Researcher: The target is a nucleotidyltransferase domain-containing protein from Lachnospiraceae.

Target sequence: MTAQVSKIVENDFRKRLERVLYLIESYGIRYSEIGVFGSYARNDYVAASDIDLCIITDYRPGLKVSGSLREDAEELNVDIVWITPDSFQNSDSRFMTNIRKDYRRVA

Starting nanobody, numbered sequentially along the chain: QVQLQESGGGLVQAGGSLRLSCAVSGITFSRYNFYWYRQAPGKQRELVAIILKGGITSYADSAKGRFTISRDNTKNTVYLQMDNLKPEDTAVYYCNASRKDLSYWGQGTQVTVSS

Predicted structure:
């Protein structure tokens, strides 16, 4: 991948991330932290990739708010995962272990 | 049957302008992201511009400030407005529609910029 292709894709993904973080704040969502995982976090993504984003919180909003956020995030090709702080710290599941392996905090 | 048909290429002098069109059929246009790529002789194909289904746009450094990508959902058409063209913009330009695992390409339109 050339430096120009990487820069345009990197800029595109940064815009998606900035926008979804703005939406999370605008919905009034309480969280301990927000991070990314998967290909974006490993820096091995391509233009067609999604951003995998986890919201670490004990205060998951109700279906109306979480559903609205999911719909908005889908417009940005962002996949949202809700994780409790306890699960993030303590779960031995393969799913959680894989998230922690790649995890990078963004808020 | 999915079709992406590019048009609007041609020969133009440096400093000139062209507008490329990508007419799309056979898919639900509003659900796809669109990309303009170009490939010059002897070079690798490169991504020039992106427009997401939500309207966010991004550009390669070589195109920023000179090229504008847009979409018209009523005409199922994606555009690339190219201003202040330079000889190094000479290439075949390709439209791509992508959604999840689905990707469709046009056959390309030639842009030639003379000095």
């Amino acid at each position: 991948m050339t430096a120009q292709v990487s820069k345009i894709v990197e800029n595109d993904f940064r815009k998606r991330l900035e926008r979804v973080l703005y939406l999370i704040e605008s919905y009034g969502i309480r969280y301990s932290e927000i991070g990314v995982f998967g290909s974006y976090a490993r820096n091995d993504y391509v233009a067609a990739s999604d951003i995998d984003l986890c919201i670490i919180t004990d205060y998951r909003p109700g279906l109306k708010v979480s559903g609205s956020l999911r719909e908005d995030a889908e417009e940005l090709n962002v996949d949202i995962v809700w994780i409790t702080p306890d699960s993030f710290q303590n779960s031995d599941s393969r799913f959680m272990t894989n998230i922690r392996k790649d995890y990078r905090r963004v808020a | 049957q999915v079709q992406l048909q590019e048009s609007g290429g041609g020969l133009v002098q440096a400093g000139g302008s062209l507008r490329l069109s990508c007419a799309v059929s056979g898919i639900t246009f509003s659900r796809y992201n669109f990309y303009w790529y170009r490939q010059a002789p002897g070079k690798q194909r490169e991504l020039v511009a992106i427009i997401l289904k939500g309207g966010i746009t991004s550009y390669a450094d070589s195109a920023k400030g000179r090229f504008t990508i847009s979409r018209d959902n009523t005409k199922n058409t994606v555009y690339l407005q190219m201003d202040n063209l330079k000889p190094e913009d000479t290439a075949v330009y390709y439209c791509n529609a992508s959604r999840k695992d689905l990707s469709y390409w046009g056959q390309g339109t030639q842009v030639t910029v003379s000095s």

Modeller: Every structure and effect on binding discussed here is a computed prediction, and none has been measured.

Researcher: What does Y35R, in the nanobody's CDR1, do in the first trial?

Modeller: It scores far below the starting design, which remains the baseline. The binder's Y35 only grazes the target's A47 and A48, both in a loop, yet with arginine there the nanobody cannot be placed reliably on the target. So light a contact hardly explains the drop. The tyrosine may help shape the binding surface in a way that a flexible, charged side chain cannot.

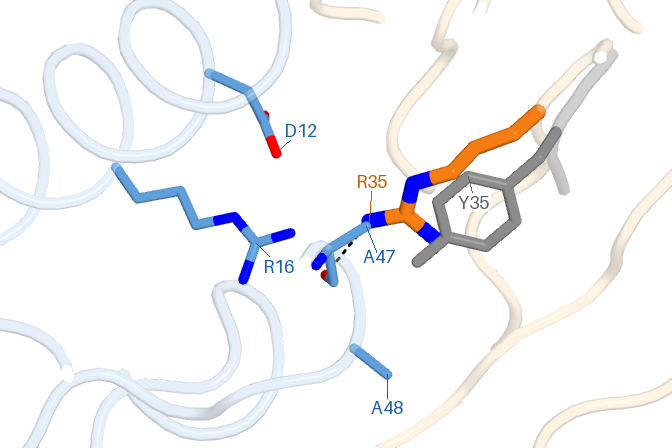
Y35R is shown near the target's D12, R16, A47 and A48, with the old side chain gray, the new one orange and target residues blue. Here and below, any dashes link polar atoms that lie close in one sampled model; only those that persist from model to model count as bonds in the text.

Researcher: What about L52R, in CDR2?

Modeller: That mutation is predicted to stabilize the complex greatly, and it becomes the baseline. Leucine simply rests against the target's R16. Arginine keeps that contact, adds a salt bridge to the target's D12, and hydrogen bonds to its N77 and the backbone of its A47. The binder's I56 also comes into contact with R16. Bringing two arginines together risks repulsion, but the new polar interactions appear to outweigh it.

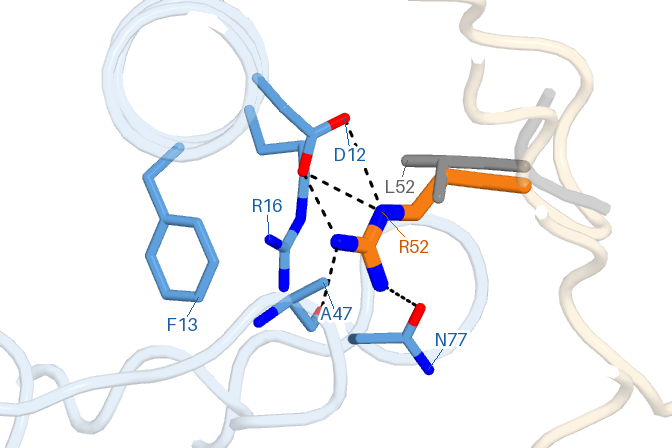
L52R is shown with the target's D12, F13, R16, A47 and N77.

Researcher: From that baseline, how does R52W fare?

Modeller: It scores far below, so arginine stays. No dependable binding arrangement emerges with tryptophan. Its ring system is large but uncharged, so it cannot form the salt bridge to the target's D12, and it is probably too rigid to reach the same hydrogen bond partners. Bulk alone does not seem to be what this site needs.

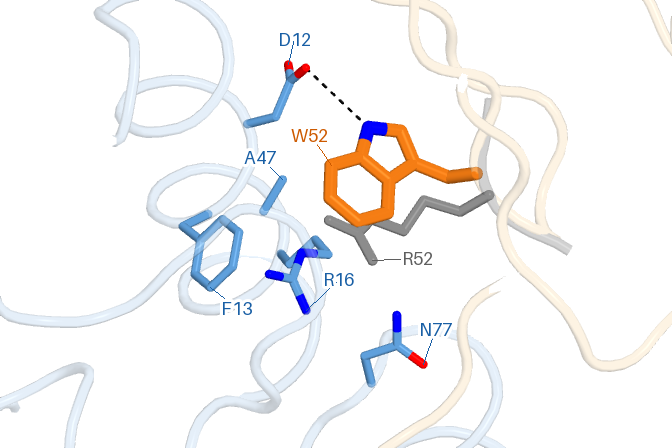
R52W is shown among the target's D12, F13, R16, A47 and N77.

Researcher: Further along CDR2, what happens with I56Q?

Modeller: It scores about level with the baseline and is not adopted. The binder's I56 lies against the target's K15, R16, R19 and L76, where long side chains offer hydrocarbon surface even when their tips are charged. Glutamine gives up those contacts for a hydrogen bond to the target's D12, while the binder's S58 gains one to K15. The new bonds plausibly make up for the lost packing.

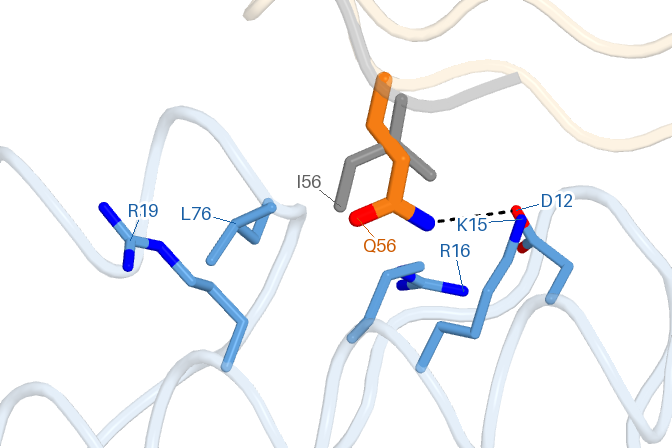
I56Q is shown beside the target's D12, K15, R16, R19 and L76.

Researcher: And T57E, at the neighbouring position?

Modeller: The prediction is essentially unchanged, and the baseline keeps threonine. This binder residue hydrogen bonds to the target's K15 through its own backbone, and glutamate does the same. Since the bond does not use the side chain, it makes sense that the swap matters little.

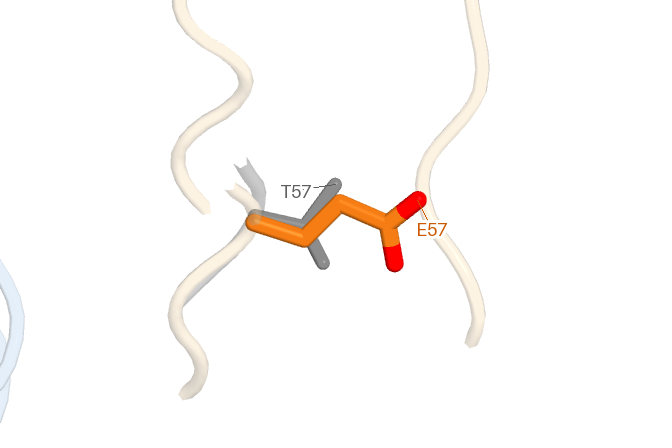
T57E is shown with no target residue close enough to be drawn.

Researcher: What does the trial of I56T show?

Modeller: Threonine is predicted to destabilize the complex, so I56 is retained. It is branched like isoleucine, but smaller and more polar. Of the contacts with the target's K15, R16, R19 and L76, only a faint touch on L76 survives. Unlike glutamine, it gains no hydrogen bond in return, which may be why this loss of packing carries a cost.

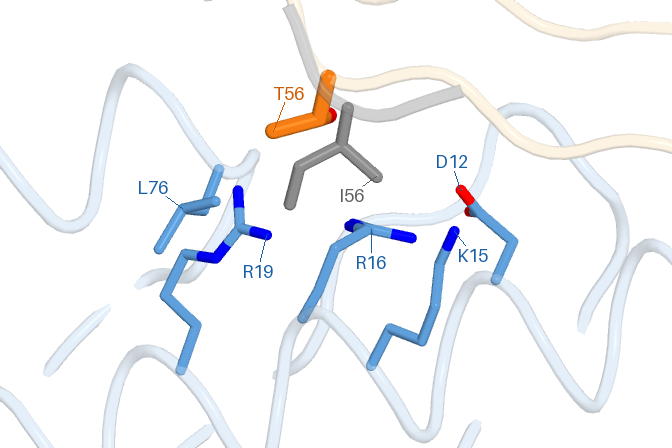
I56T is shown next to the target's D12, K15, R16, R19 and L76.

Researcher: Back in CDR1, how does Y35S compare?

Modeller: It scores far below the baseline and is dropped. In the baseline, the binder's Y35 sits against the target's A47, whereas serine makes no lasting contact with the target. Both a long, charged replacement and a small, polar one fare badly here. That suggests the aromatic ring matters, perhaps by filling space and supporting nearby binder residues as well as by meeting the target.

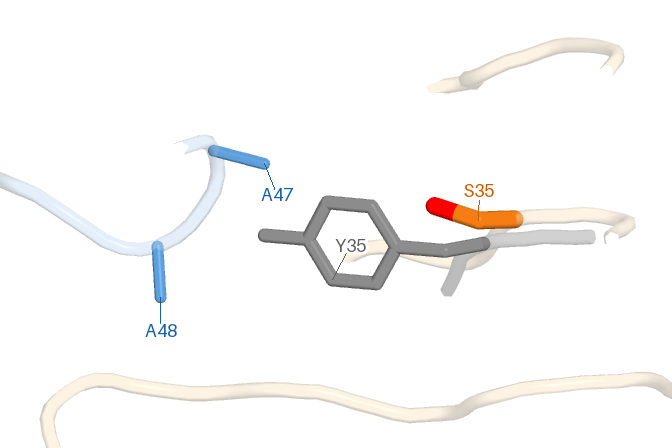
Y35S is shown with the target's A47 and A48.

Researcher: What is the prediction for R52Y?

Modeller: A large destabilization of the complex, so the baseline stands. With tyrosine, the nanobody's position on the target becomes uncertain. A hydroxyl can form hydrogen bonds, but it lacks the charge that pairs arginine with the target's D12. It is also unlikely to bridge the A47 backbone and N77 as arginine's broad tip does.

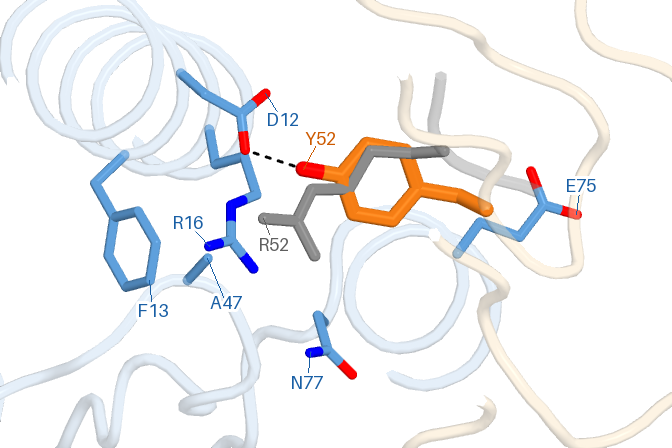
R52Y is shown among the target's D12, F13, R16, A47, E75 and N77.

Researcher: How does S58G, in CDR2, turn out?

Modeller: Glycine scores below the baseline, and serine stays. The binder's S58 nestles against the target's D12 and hydrogen bonds to it. Without a side chain, the position loses both interactions and only skims the target's I8 and K15. Losing that close fit is a likely cause, and glycine's added flexibility could contribute.

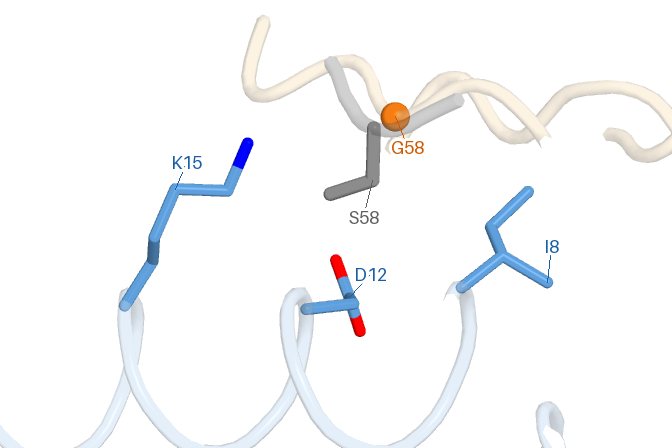
S58G is shown near the target's I8, D12 and K15.

Researcher: What comes of I56D?

Modeller: It is predicted to destabilize the complex severely and is not kept. Aspartate does form a salt bridge with the target's R19, and the binder's S58 gains a hydrogen bond to K15. However, isoleucine's snug contact with the target's K15, R16, R19 and L76 disappears. A short, charged side chain is costly to strip of water, and it may also be repelled by the target's nearby D12. A new salt bridge does not guarantee a better design.

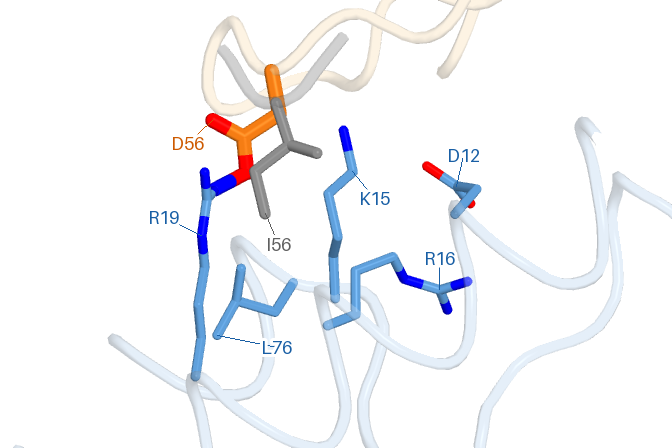
I56D is shown beside the target's D12, K15, R16, R19 and L76.

Researcher: Where does S58Q land?

Modeller: It scores below the baseline, which keeps S58. Glutamine spreads over the target's I8, N11 and D12, but lacks serine's hydrogen bond to D12. It touches more of the helix without a predicted benefit. Taken with glycine, this suggests that a small, polar side chain fits the space best.

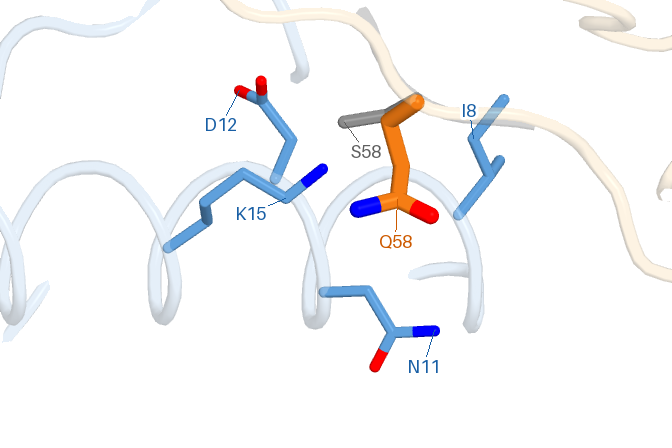
S58Q is shown with the target's I8, N11, D12 and K15.

Researcher: What does R52D do?

Modeller: The charge reversal scores far below the baseline, leaving arginine in place. There is no trustworthy model of how this variant meets the target. Aspartate might seem a good partner for the target's R16, but it would also face the negative D12, and it cannot donate arginine's hydrogen bonds. Pairing with D12 appears more important than complementing R16.

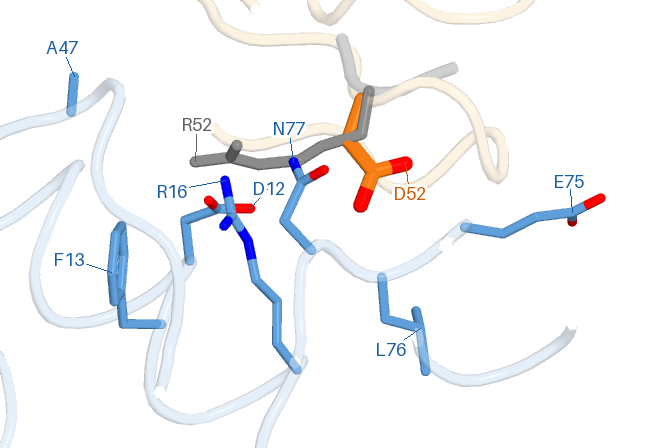
R52D is shown among the target's D12, F13, R16, A47, E75, L76 and N77.

Researcher: And N33D, in CDR1?

Modeller: This mutation is predicted to stabilize the complex and joins L52R in the baseline. Asparagine and aspartate both hydrogen bond to the target's N77. Elsewhere, the binder's K53 gains a hydrogen bond to N77, while its S58 loses the one to D12. These shifts do not clearly explain the gain. Aspartate may be the stronger hydrogen bond acceptor, or its charge may help orient the binder's positive R52 and K53.

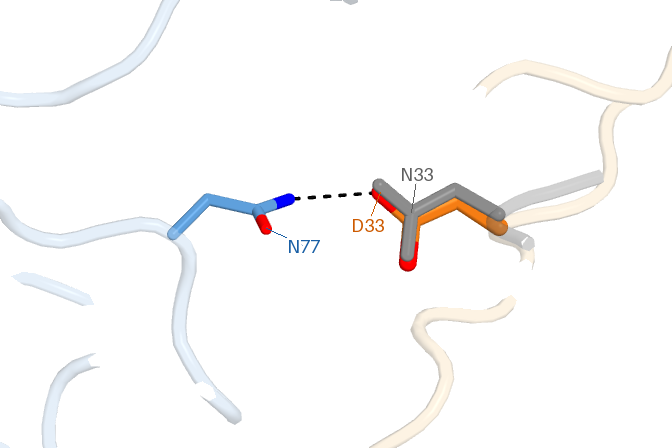
N33D is shown with the target's N77.

Researcher: Against that baseline, how does K100R in CDR3 do?

Modeller: It makes no appreciable difference to the prediction, so lysine stays. Either side chain just brushes the target's E74, and neither forms a salt bridge with it. Exchanging one positive residue for another at the fringe of the interface apparently changes little.

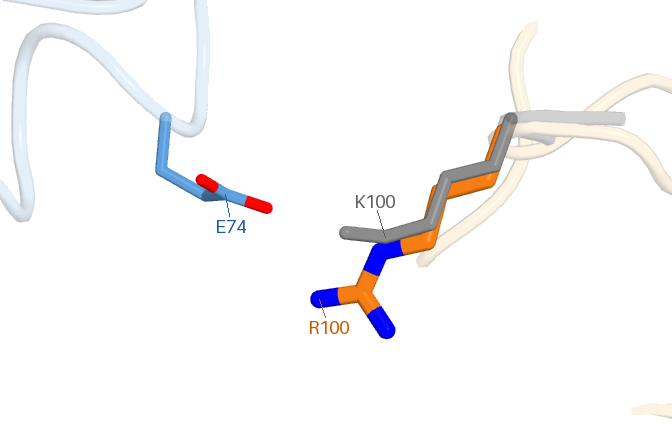
K100R is shown near the target's E74.

Researcher: What happens in the S58L trial?

Modeller: Leucine scores far below the baseline and is discarded. Serine here rests against the target's D12, while leucine reaches I8 and K15 as well. At the same time, the binder's I56 loses contact with the target's K15 and R16, and its T57 loses the backbone hydrogen bond to K15. The bulkier side chain seems to prop this stretch of CDR2 away from the helix, at its neighbours' expense.

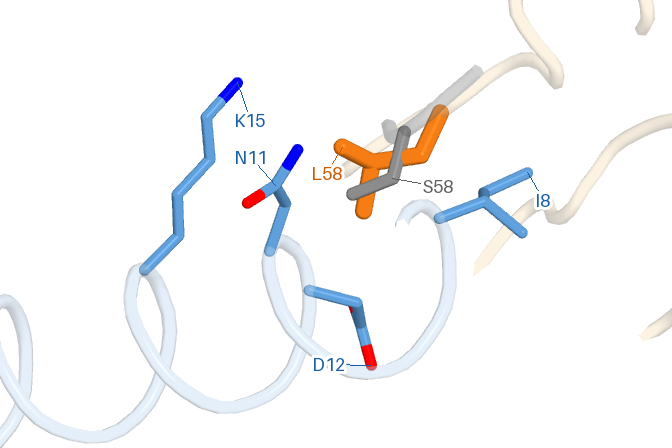
S58L is shown beside the target's I8, N11, D12 and K15.

Researcher: How does R52Y fare with D33 present?

Modeller: It is again predicted to destabilize the complex greatly, and the baseline keeps R52. Here arginine forms the salt bridge to the target's D12, lies along R16 and hydrogen bonds to the A47 backbone. Tyrosine once more leaves the binding arrangement unresolved, so D33 does not appear to make up for losing those interactions.

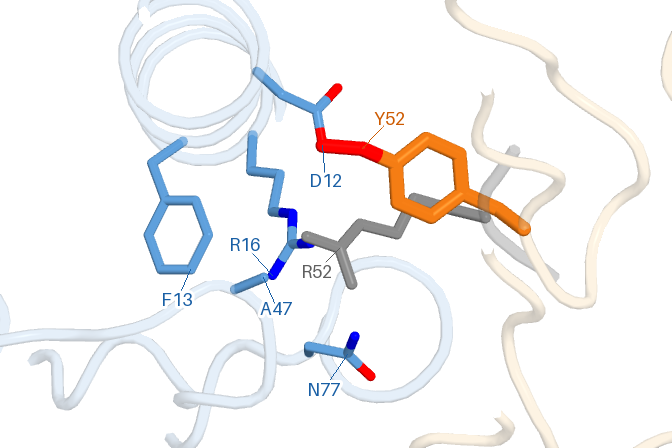
R52Y is shown with the target's D12, F13, R16, A47 and N77.

Researcher: Which design comes out best overall?

Modeller: The one carrying L52R and N33D. It scores far above the start, and its interface is predicted with confidence.

Its sequence is: QVQLQESGGGLVQAGGSLRLSCAVSGITFSRYDFYWYRQAPGKQRELVAIIRKGGITSYADSAKGRFTISRDNTKNTVYLQMDNLKPEDTAVYYCNASRKDLSYWGQGTQVTVSS

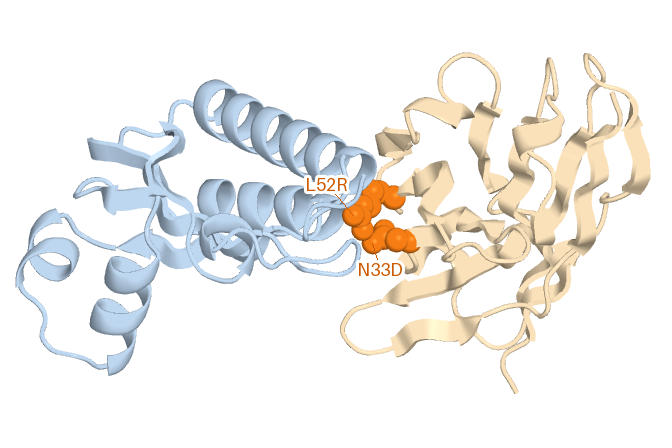
The whole final complex is shown with the target pale blue, the binder pale orange and the side chains that differ from the start as orange spheres.

Researcher: What does this target want from a binder?

Modeller: The predictions favor an interface led by CDR2. Above all, they favor arginine at binder position 52, where a long, positive side chain reaches the target's D12 and the backbone of A47. In CDR1, they favor tyrosine at 35 against the target's A47, and aspartate over asparagine at 33, bonding to N77.

Binder position 56 suits isoleucine against the target's K15, R16 and L76, though glutamine does about as well. Position 58 suits a small serine beside D12. Position 57 works through its backbone and tolerates glutamate, while 100 accepts lysine or arginine.

Other modelled contacts are untested by mutation. The binder's L47 and I50 cover the target's I8, its D61 pairs with K7, and its K53 meets E75 and N77.

The predictions argue against aromatic or acidic residues at binder position 52, arginine or serine at 35, and threonine or aspartate at 56. At 58 they disfavor glycine, glutamine and especially leucine, whose extra contacts come at the cost of those its neighbours already make.